Researcher: The surface this antibody Fv covers on acyl carrier protein combines helices, bearing both charged and hydrophobic side chains, with neighbouring loops.

The target sequence is: MKENILDDLIAFLYRETRGYEVVISEDTEIESDLGVTGDDGEELICKFAKIYNVDITNFYFTKYFYPESMTSYHSNDVKVLKVRDLLNAVKAGKLNDDIIGK

The starting heavy and light chains are: VH: EVQLVESGGGLVQPGGSLRLSCAASGFTFSKYIMNWVRQAPGKGLEWVGEINKKSRGYTTHYAESVKGRFTISRDDSKNSLYLQMNSLKTEDTAVYYCARESEEETDSGSFTYYLDPWGQGTTVTVSS VL: DIVMTQTPLSLSVTPGQPASISCKSSQSVEDNTGIYLLNWVLQKPGQSPQRLIYEASTRDSGVPDRFSGSGSGTDFTLKISRVEAEDVGVYYCMQDYLGFTFGQGTKLEIK

Modelled complex:
Amino acid sequence: MKENILDDLIAFLYRETRGYEVVISEDTEIESDLGVTGDDGEELICKFAKIYNVDITNFYFTKYFYPESMTSYHSNDVKVLKVRDLLNAVKAGKLNDDIIGK
Amino acid sequence: EVQLVESGGGLVQPGGSLRLSCAASGFTFSKYIMNWVRQAPGKGLEWVGEINKKSRGYTTHYAESVKGRFTISRDDSKNSLYLQMNSLKTEDTAVYYCARESEEETDSGSFTYYLDPWGQGTTVTVSS
Amino acid sequence: DIVMTQTPLSLSVTPGQPASISCKSSQSVEDNTGIYLLNWVLQKPGQSPQRLIYEASTRDSGVPDRFSGSGSGTDFTLKISRVEAEDVGVYYCMQDYLGFTFGQGTKLEIK
């Protein structure tokens, strides 16, 4: 088992988002800082779950990612998903509302 | 059949400009990150840059050796990738390839990333 | 910015003899499950590059078993147990841990 899970997760996020201009940390917001929305959010989380063996059965994508087709300036009340939440999900083996924000 | 075909190469003097094109067919072009890679005569492969999908805002990244001089763009409606090369140097002499970035889930539950397919290449010669 | 360094850059081998190519990464290419995201790619004369090895040691489909990959940490090796005439070309190591970067290439020639 690799000892520095955070460094590995950061590398995964760089691979998937190509956001090399952003310094990724535990406090980085997946949607607002890395620009992951819509179908890209679903793809990212599905890959994350497969790579890190995380159960996403009770993760609801529409709570955390804006729909890609939205063009208006109004925002939905989506919840914030941070890198820390993904790190905690790896440690817990699951990603759900109980893990996120703790 | 999946194909990538580069065009637009030629002879140009130092300081000149050239625009390369890459025509894609046989796959859903808009769903893939696209790359330019070059190979100078008798040298190894050198990554030039990439352009992301529409859903990622078509963001681009470049090798340091070309940053500020080269611009990658794409037109998904024409299944086409472009490389605008400005302020060309003799060091830019190379065969230029376009390549699709592909991924594959491995038996270990991980993902492997690779460039496939590649075009046949187009030759750029920068010489006085 | 992961730099891949290959040695040797050129290799002349008598058919039937073994060949070995080394690759060193400037930083770790190991994921959290212990898998090395390290590839070996062959560009035969007049052809596009083709992958031989992924995950440091797994042969891609159709690759002969005379090709083997190994390594740990930042040091990786490609071995060809018995070089054949069809193995001529340039061999690259390539990491896919963080973006793509290629080694300088090792040109294999028949002596």

How do they meet?

Modeller: The heavy chain surrounds target Arg18, in a loop, and reaches the helix carrying Lys47, Lys50 and Ile51. The light chain covers target Asp8, Ala11, Tyr14 and Arg15. Numbering is sequential along each chain, and I label antibody residues heavy or light; the rest are the target's. All structures and outcomes here are computed predictions, untested by experiment.

Researcher: The first step pairs heavy Gly109Asp with light Asp96Glu. What happens?

Modeller: The glycine, in CDR-H3, grazes Lys50 and Ile51, and the aspartate, in CDR-L3, grazes Arg15. The variant scores about level with the start, which is retained. Heavy Asp109 rests against Lys50, while light Glu96 still only brushes Arg15. Neither forms a salt bridge, which may be why little changes.

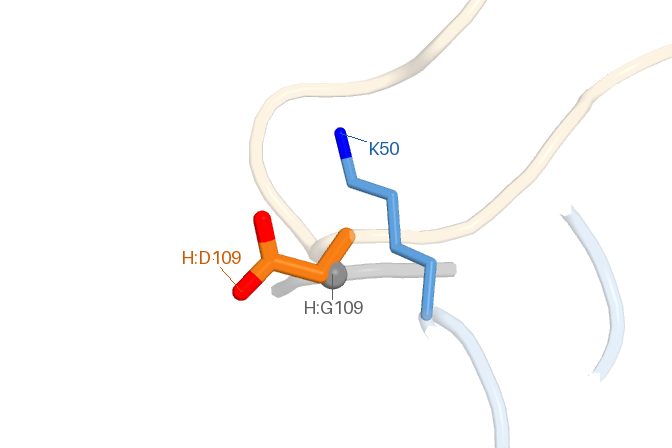
Heavy Gly109Asp beside target Lys50, with the old side chain gray, the new one orange and target residues blue. The close-ups each come from a single predicted structure, whose polar contacts are dashed; the text follows the consensus of the predictions, so the two can differ.

Researcher: What about heavy Arg56Leu with heavy Phe111Thr?

Modeller: The CDR-H2 arginine hydrogen-bonds to the backbones of Thr17, Leu34 and Gly35, and the CDR-H3 phenylalanine lies against Lys47, Lys50 and Ile51. The pair is predicted to destabilize the complex. Leucine touches Thr17 and Val36 but cannot supply those hydrogen bonds, and threonine hardly reaches the target. Either loss could be responsible.

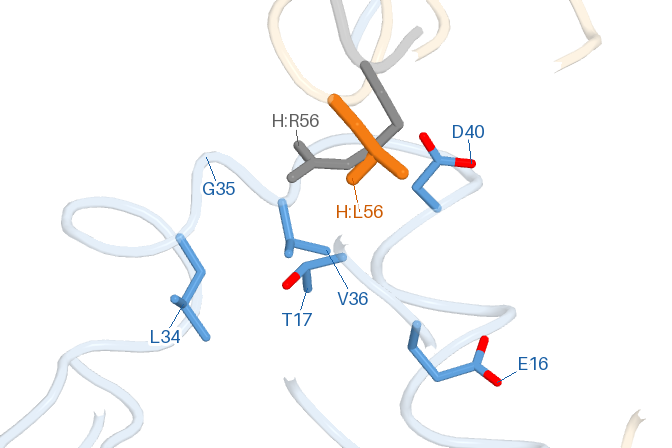
Heavy Arg56Leu among target Thr17, Leu34, Gly35, Val36 and Asp40.

Researcher: And heavy Glu50Asn with light Leu98Thr?

Modeller: The CDR-H2 glutamate forms a salt bridge with Arg18, and the CDR-L3 leucine leans on Tyr14. This variant scores below the start. Asparagine only skims Arg18, and threonine only skims Tyr20. Giving up both a charge pair and a hydrophobic contact probably explains it, though their shares cannot be separated.

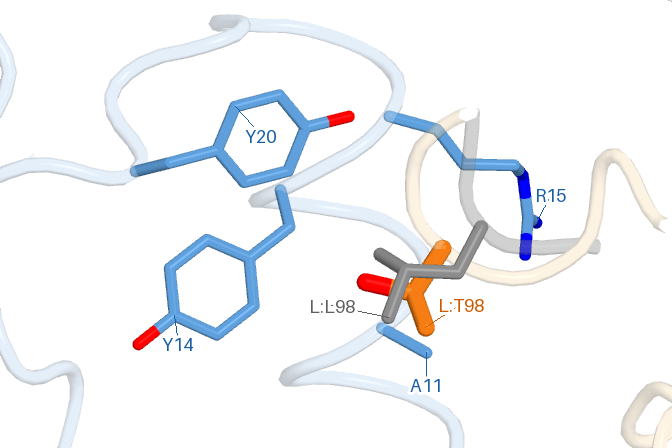
Light Leu98Thr near target Ala11, Tyr14, Arg15 and Tyr20.

Researcher: How does heavy Asn52Asp fare on its own?

Modeller: This CDR-H2 asparagine sits at the edge of contact with Thr17 and Arg18. The mutation is predicted to destabilize the complex. Aspartate makes no salt bridge with Arg18, and the contacts offer no clear cause. Perhaps another negative charge is unwelcome where heavy Glu50 and heavy Glu101 already pair with that arginine.

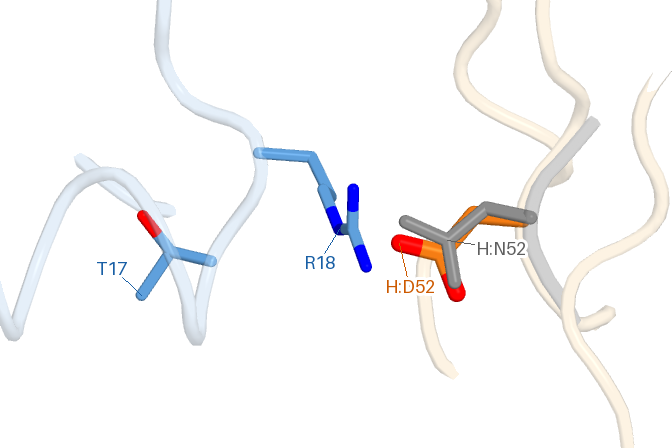
Heavy Asn52Asp beside target Thr17 and Arg18.

Researcher: The next step combines heavy Glu105Ile and light Asn32Arg.

Modeller: The CDR-H3 glutamate makes a salt bridge with Lys50. The CDR-L1 asparagine rests against Asp8 and Tyr52, and its backbone hydrogen-bonds to Asp8. Together the mutations score below the start. Isoleucine still touches Lys50 but cannot pair with its charge, while arginine keeps the old contacts and adds packing and a hydrogen bond at Ile51. The lost salt bridge, the arginine's bulk or both may outweigh those additions.

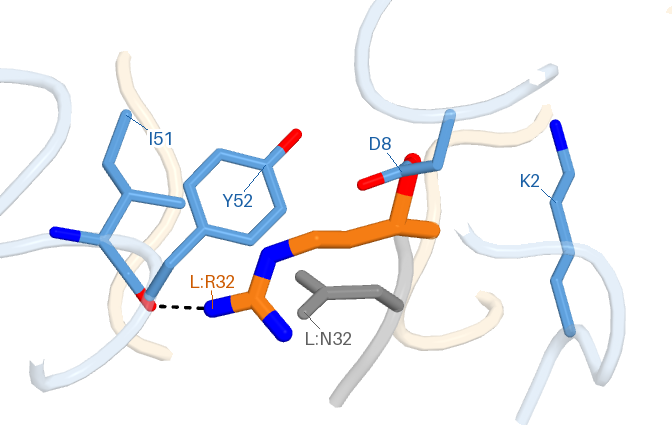
Light Asn32Arg among target Lys2, Asp8, Ile51 and Tyr52.

Researcher: What does heavy Phe111Asp do?

Modeller: It replaces the ring lying across Lys47, Lys50 and Ile51, and is predicted to destabilize the complex. Aspartate gains a salt bridge with Lys47, but leaves Lys50 and Ile51 and approaches the negatively charged Glu16. Lysines have long hydrocarbon stems, so this patch may suit a broad nonpolar partner better than an opposite charge.

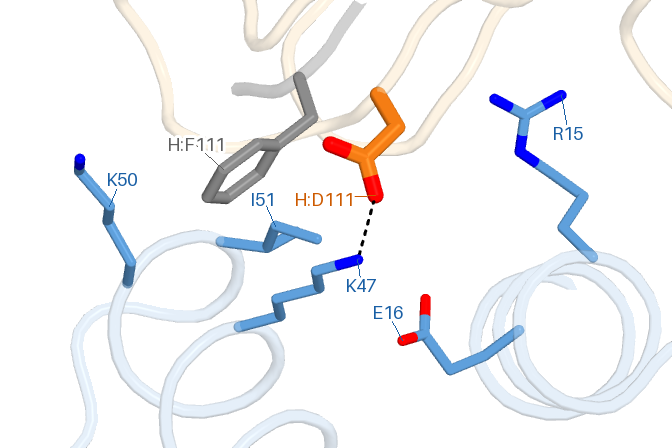
Heavy Phe111Asp with target Arg15, Glu16, Lys47, Lys50 and Ile51.

Researcher: Suppose heavy Glu101Gln accompanies heavy Phe111Asp.

Modeller: Alongside that same ring, this changes a CDR-H3 glutamate that forms a salt bridge with Arg18. The variant scores far below the start. Its position on the target cannot be predicted reliably, so no new contacts can be described. Since the drop exceeds that for heavy Phe111Asp alone, the charge on heavy Glu101 probably matters, at least in this background.

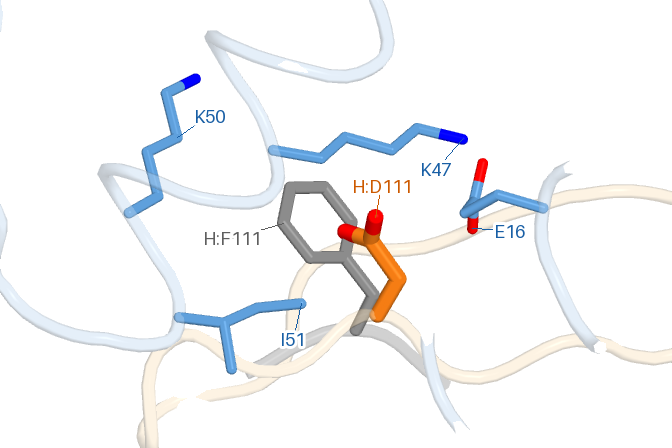
Heavy Phe111Asp, with the variant laid onto the earlier design's pose, near target Glu16, Lys47, Lys50 and Ile51.

Researcher: How about heavy Phe111Leu?

Modeller: The ring spanning Lys47, Lys50 and Ile51 becomes a smaller hydrophobic group, and the design scores below the start. Leucine keeps only the packing against Ile51, suggesting that hydrophobicity without sufficient reach is not enough.

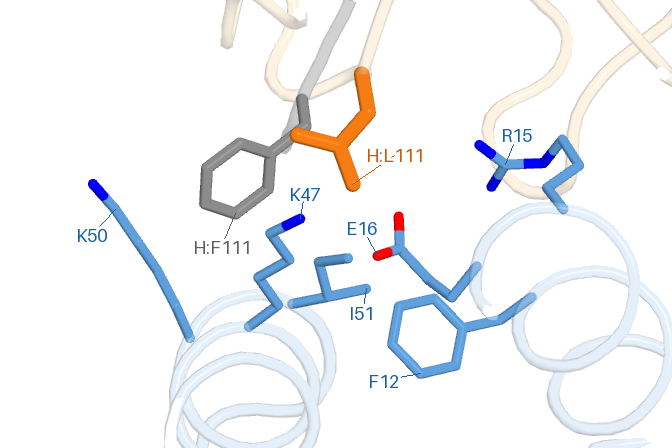
Heavy Phe111Leu among target Phe12, Arg15, Glu16, Lys47, Lys50 and Ile51.

Researcher: And heavy Phe111Ile?

Modeller: Exchanging the same ring for isoleucine is also predicted to destabilize the complex. It holds on to Lys47 and gains a hydrogen bond from its backbone to Arg15, but loses Lys50 and Ile51. None of the replacements tried covers the patch as phenylalanine does, which likely accounts for the pattern.

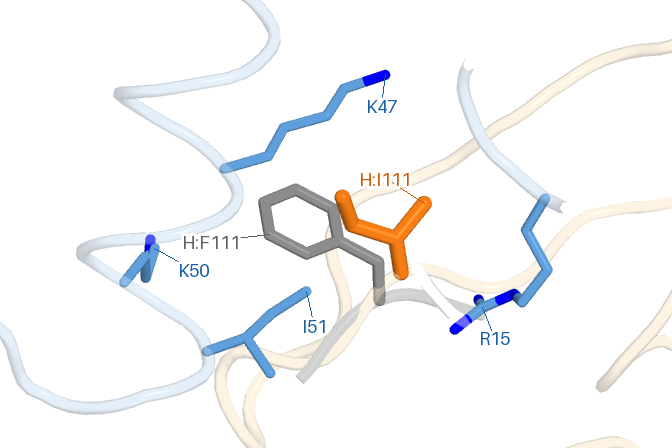
Heavy Phe111Ile beside target Arg15, Lys47, Lys50 and Ile51.

Researcher: What comes of light Tyr97Trp?

Modeller: This CDR-L3 tyrosine sits against Ala11, with its backbone hydrogen-bonded to Arg15. Predicted stability is essentially unchanged, so the start remains the best design so far. Tryptophan preserves both contacts and adds packing against Arg15, while gains and losses elsewhere may cancel. Either aromatic ring seems to serve.

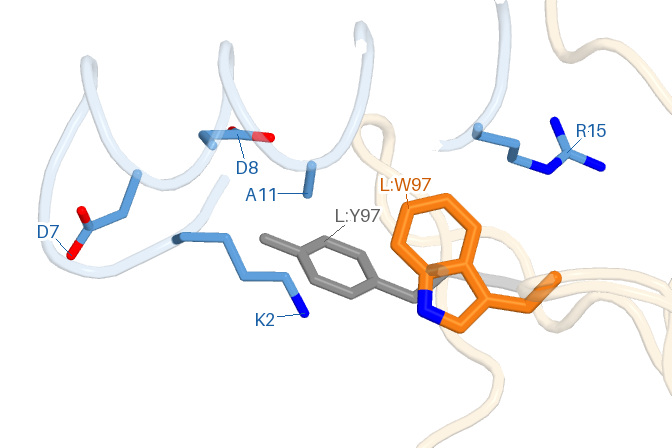
Light Tyr97Trp near target Lys2, Asp8, Ala11 and Arg15.

Researcher: What about the step with heavy Gly109Asn and light Asp31Leu?

Modeller: The glycine lightly brushes Lys50 and Ile51, as the CDR-L1 aspartate does Lys2 and Asp8. This variant scores above the start and becomes the best design so far, so both mutations carry forward. The new residues make the same faint contacts, leaving the gain unexplained. Removing a negative charge near Asp8 might help, but neither mutation is tried alone.

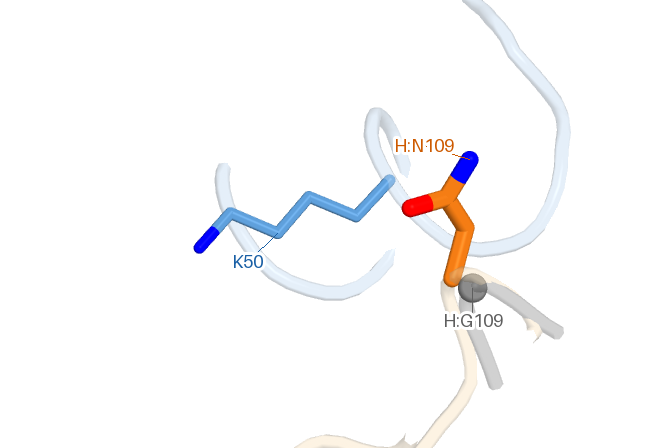
Heavy Gly109Asn beside target Lys50.

Researcher: On that design, what do heavy Tyr113Phe and light Thr33Arg do?

Modeller: The CDR-H3 tyrosine lies against Arg15 and hydrogen-bonds to Glu16 and Lys47, while the CDR-L1 threonine just reaches Ile51. The pair is predicted to stabilize the complex, and both are kept. Phenylalanine stays against Arg15 without the hydroxyl's bonds, and light Arg33 finds no steady partner at this stage. Elsewhere, light Leu31 now meets Phe12, and the backbone of heavy Phe111 bonds to Arg15. The benefit may come from this resettling, and cannot be assigned to either mutation.

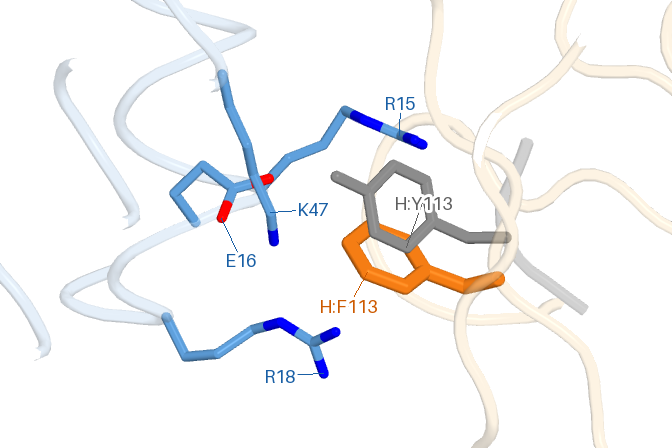
Heavy Tyr113Phe among target Arg15, Glu16, Arg18 and Lys47.

Researcher: And light Asn32Gly?

Modeller: The asparagine now rests against Ile51 and Tyr52, hydrogen-bonds to the backbone of Ile51, and uses its own backbone to bond to Asp8. The glycine variant scores above the best design so far and replaces it. Glycine keeps the Asp8 bond and adds a backbone-to-backbone hydrogen bond with Met1. Light Leu31 gains packing against Arg15 and Ile51, and light Ile35 against Ile51, although heavy Glu105 loses its salt bridge and heavy Phe111 leaves Lys47. Removing the side chain plausibly lets CDR-L1 bring its hydrophobic residues closer.

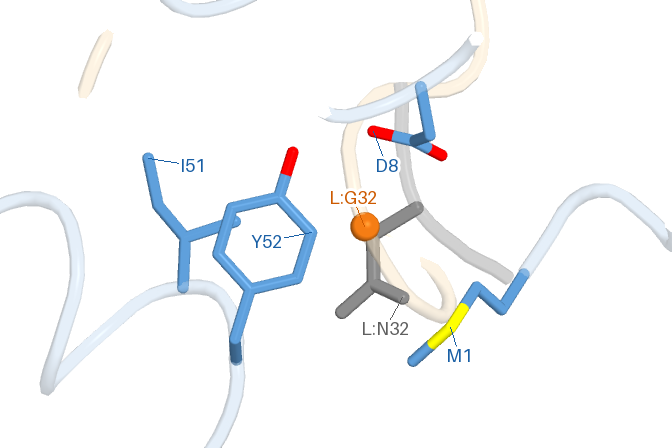
Light Asn32Gly with target Met1, Asp8, Ile51 and Tyr52.

Researcher: What happens with light Asp96Ile and light Leu98Gly?

Modeller: In this design the aspartate holds Arg15 through a salt bridge and a backbone hydrogen bond, while the leucine only grazes Ala11, Tyr14, Arg15 and Tyr20. The variant scores far below the best design so far. Isoleucine scarcely contacts Arg15, glycine only skims Tyr20, and the packing just gained by light Leu31 and light Ile35 disappears. Losing the charge partner of Arg15 is a plausible cause, though glycine may also loosen CDR-L3.

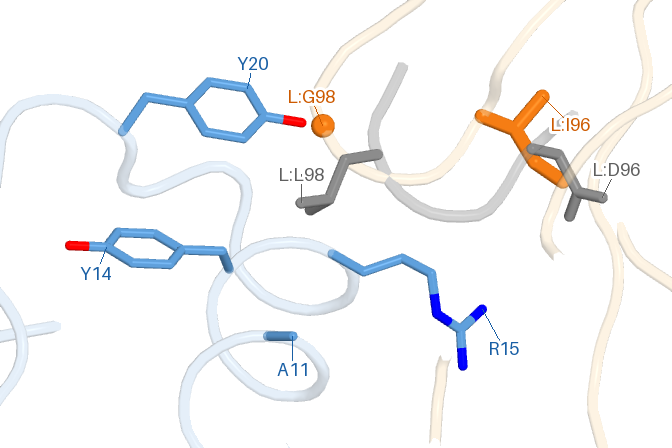
Light Leu98Gly and light Asp96Ile near target Ala11, Tyr14, Arg15 and Tyr20.

Researcher: Which design ranks highest overall?

Modeller: The one carrying heavy Gly109Asn, heavy Tyr113Phe, light Asp31Leu, light Asn32Gly and light Thr33Arg. It scores far above the start, with a confidently predicted interface.

Its sequences are: VH: EVQLVESGGGLVQPGGSLRLSCAASGFTFSKYIMNWVRQAPGKGLEWVGEINKKSRGYTTHYAESVKGRFTISRDDSKNSLYLQMNSLKTEDTAVYYCARESEEETDSNSFTFYLDPWGQGTTVTVSS VL: DIVMTQTPLSLSVTPGQPASISCKSSQSVELGRGIYLLNWVLQKPGQSPQRLIYEASTRDSGVPDRFSGSGSGTDFTLKISRVEAEDVGVYYCMQDYLGFTFGQGTKLEIK

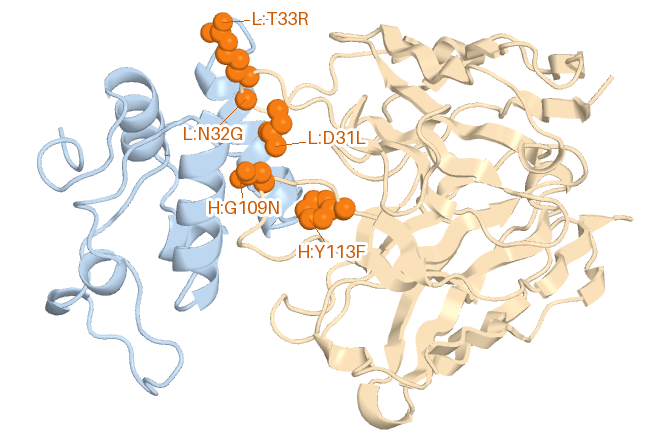
The whole final complex, with the target pale blue, the binder pale orange and side chains that differ from the start as orange spheres.

Researcher: So what does this target want from a binder?

Modeller: The predictions favor surrounding its arginines with acidic partners and nonpolar packing. Arg18 pairs with heavy Glu50 and heavy Glu101, flanked by heavy Ile33 and heavy His61. Arg15 pairs with light Asp96 and lies against heavy Phe113, light Leu31 and light Leu37. They also favor phenylalanine at heavy 111 over Lys50 and Ile51, an aromatic ring at light 97 over Ala11, and glycine at light 32, with hydrophobic neighbours reaching Phe12 and Ile51. Arginine at heavy 56 appears suited to the target's backbone, although its case, like those of the acidic partners, rests on paired mutations.

The predictions argue against shrinking heavy Phe111, neutralizing the acids that meet Arg15 and Arg18, or adding an acid at heavy 52. An extra salt bridge or hydrogen bond is no guarantee of tighter predicted binding, especially when it costs packing.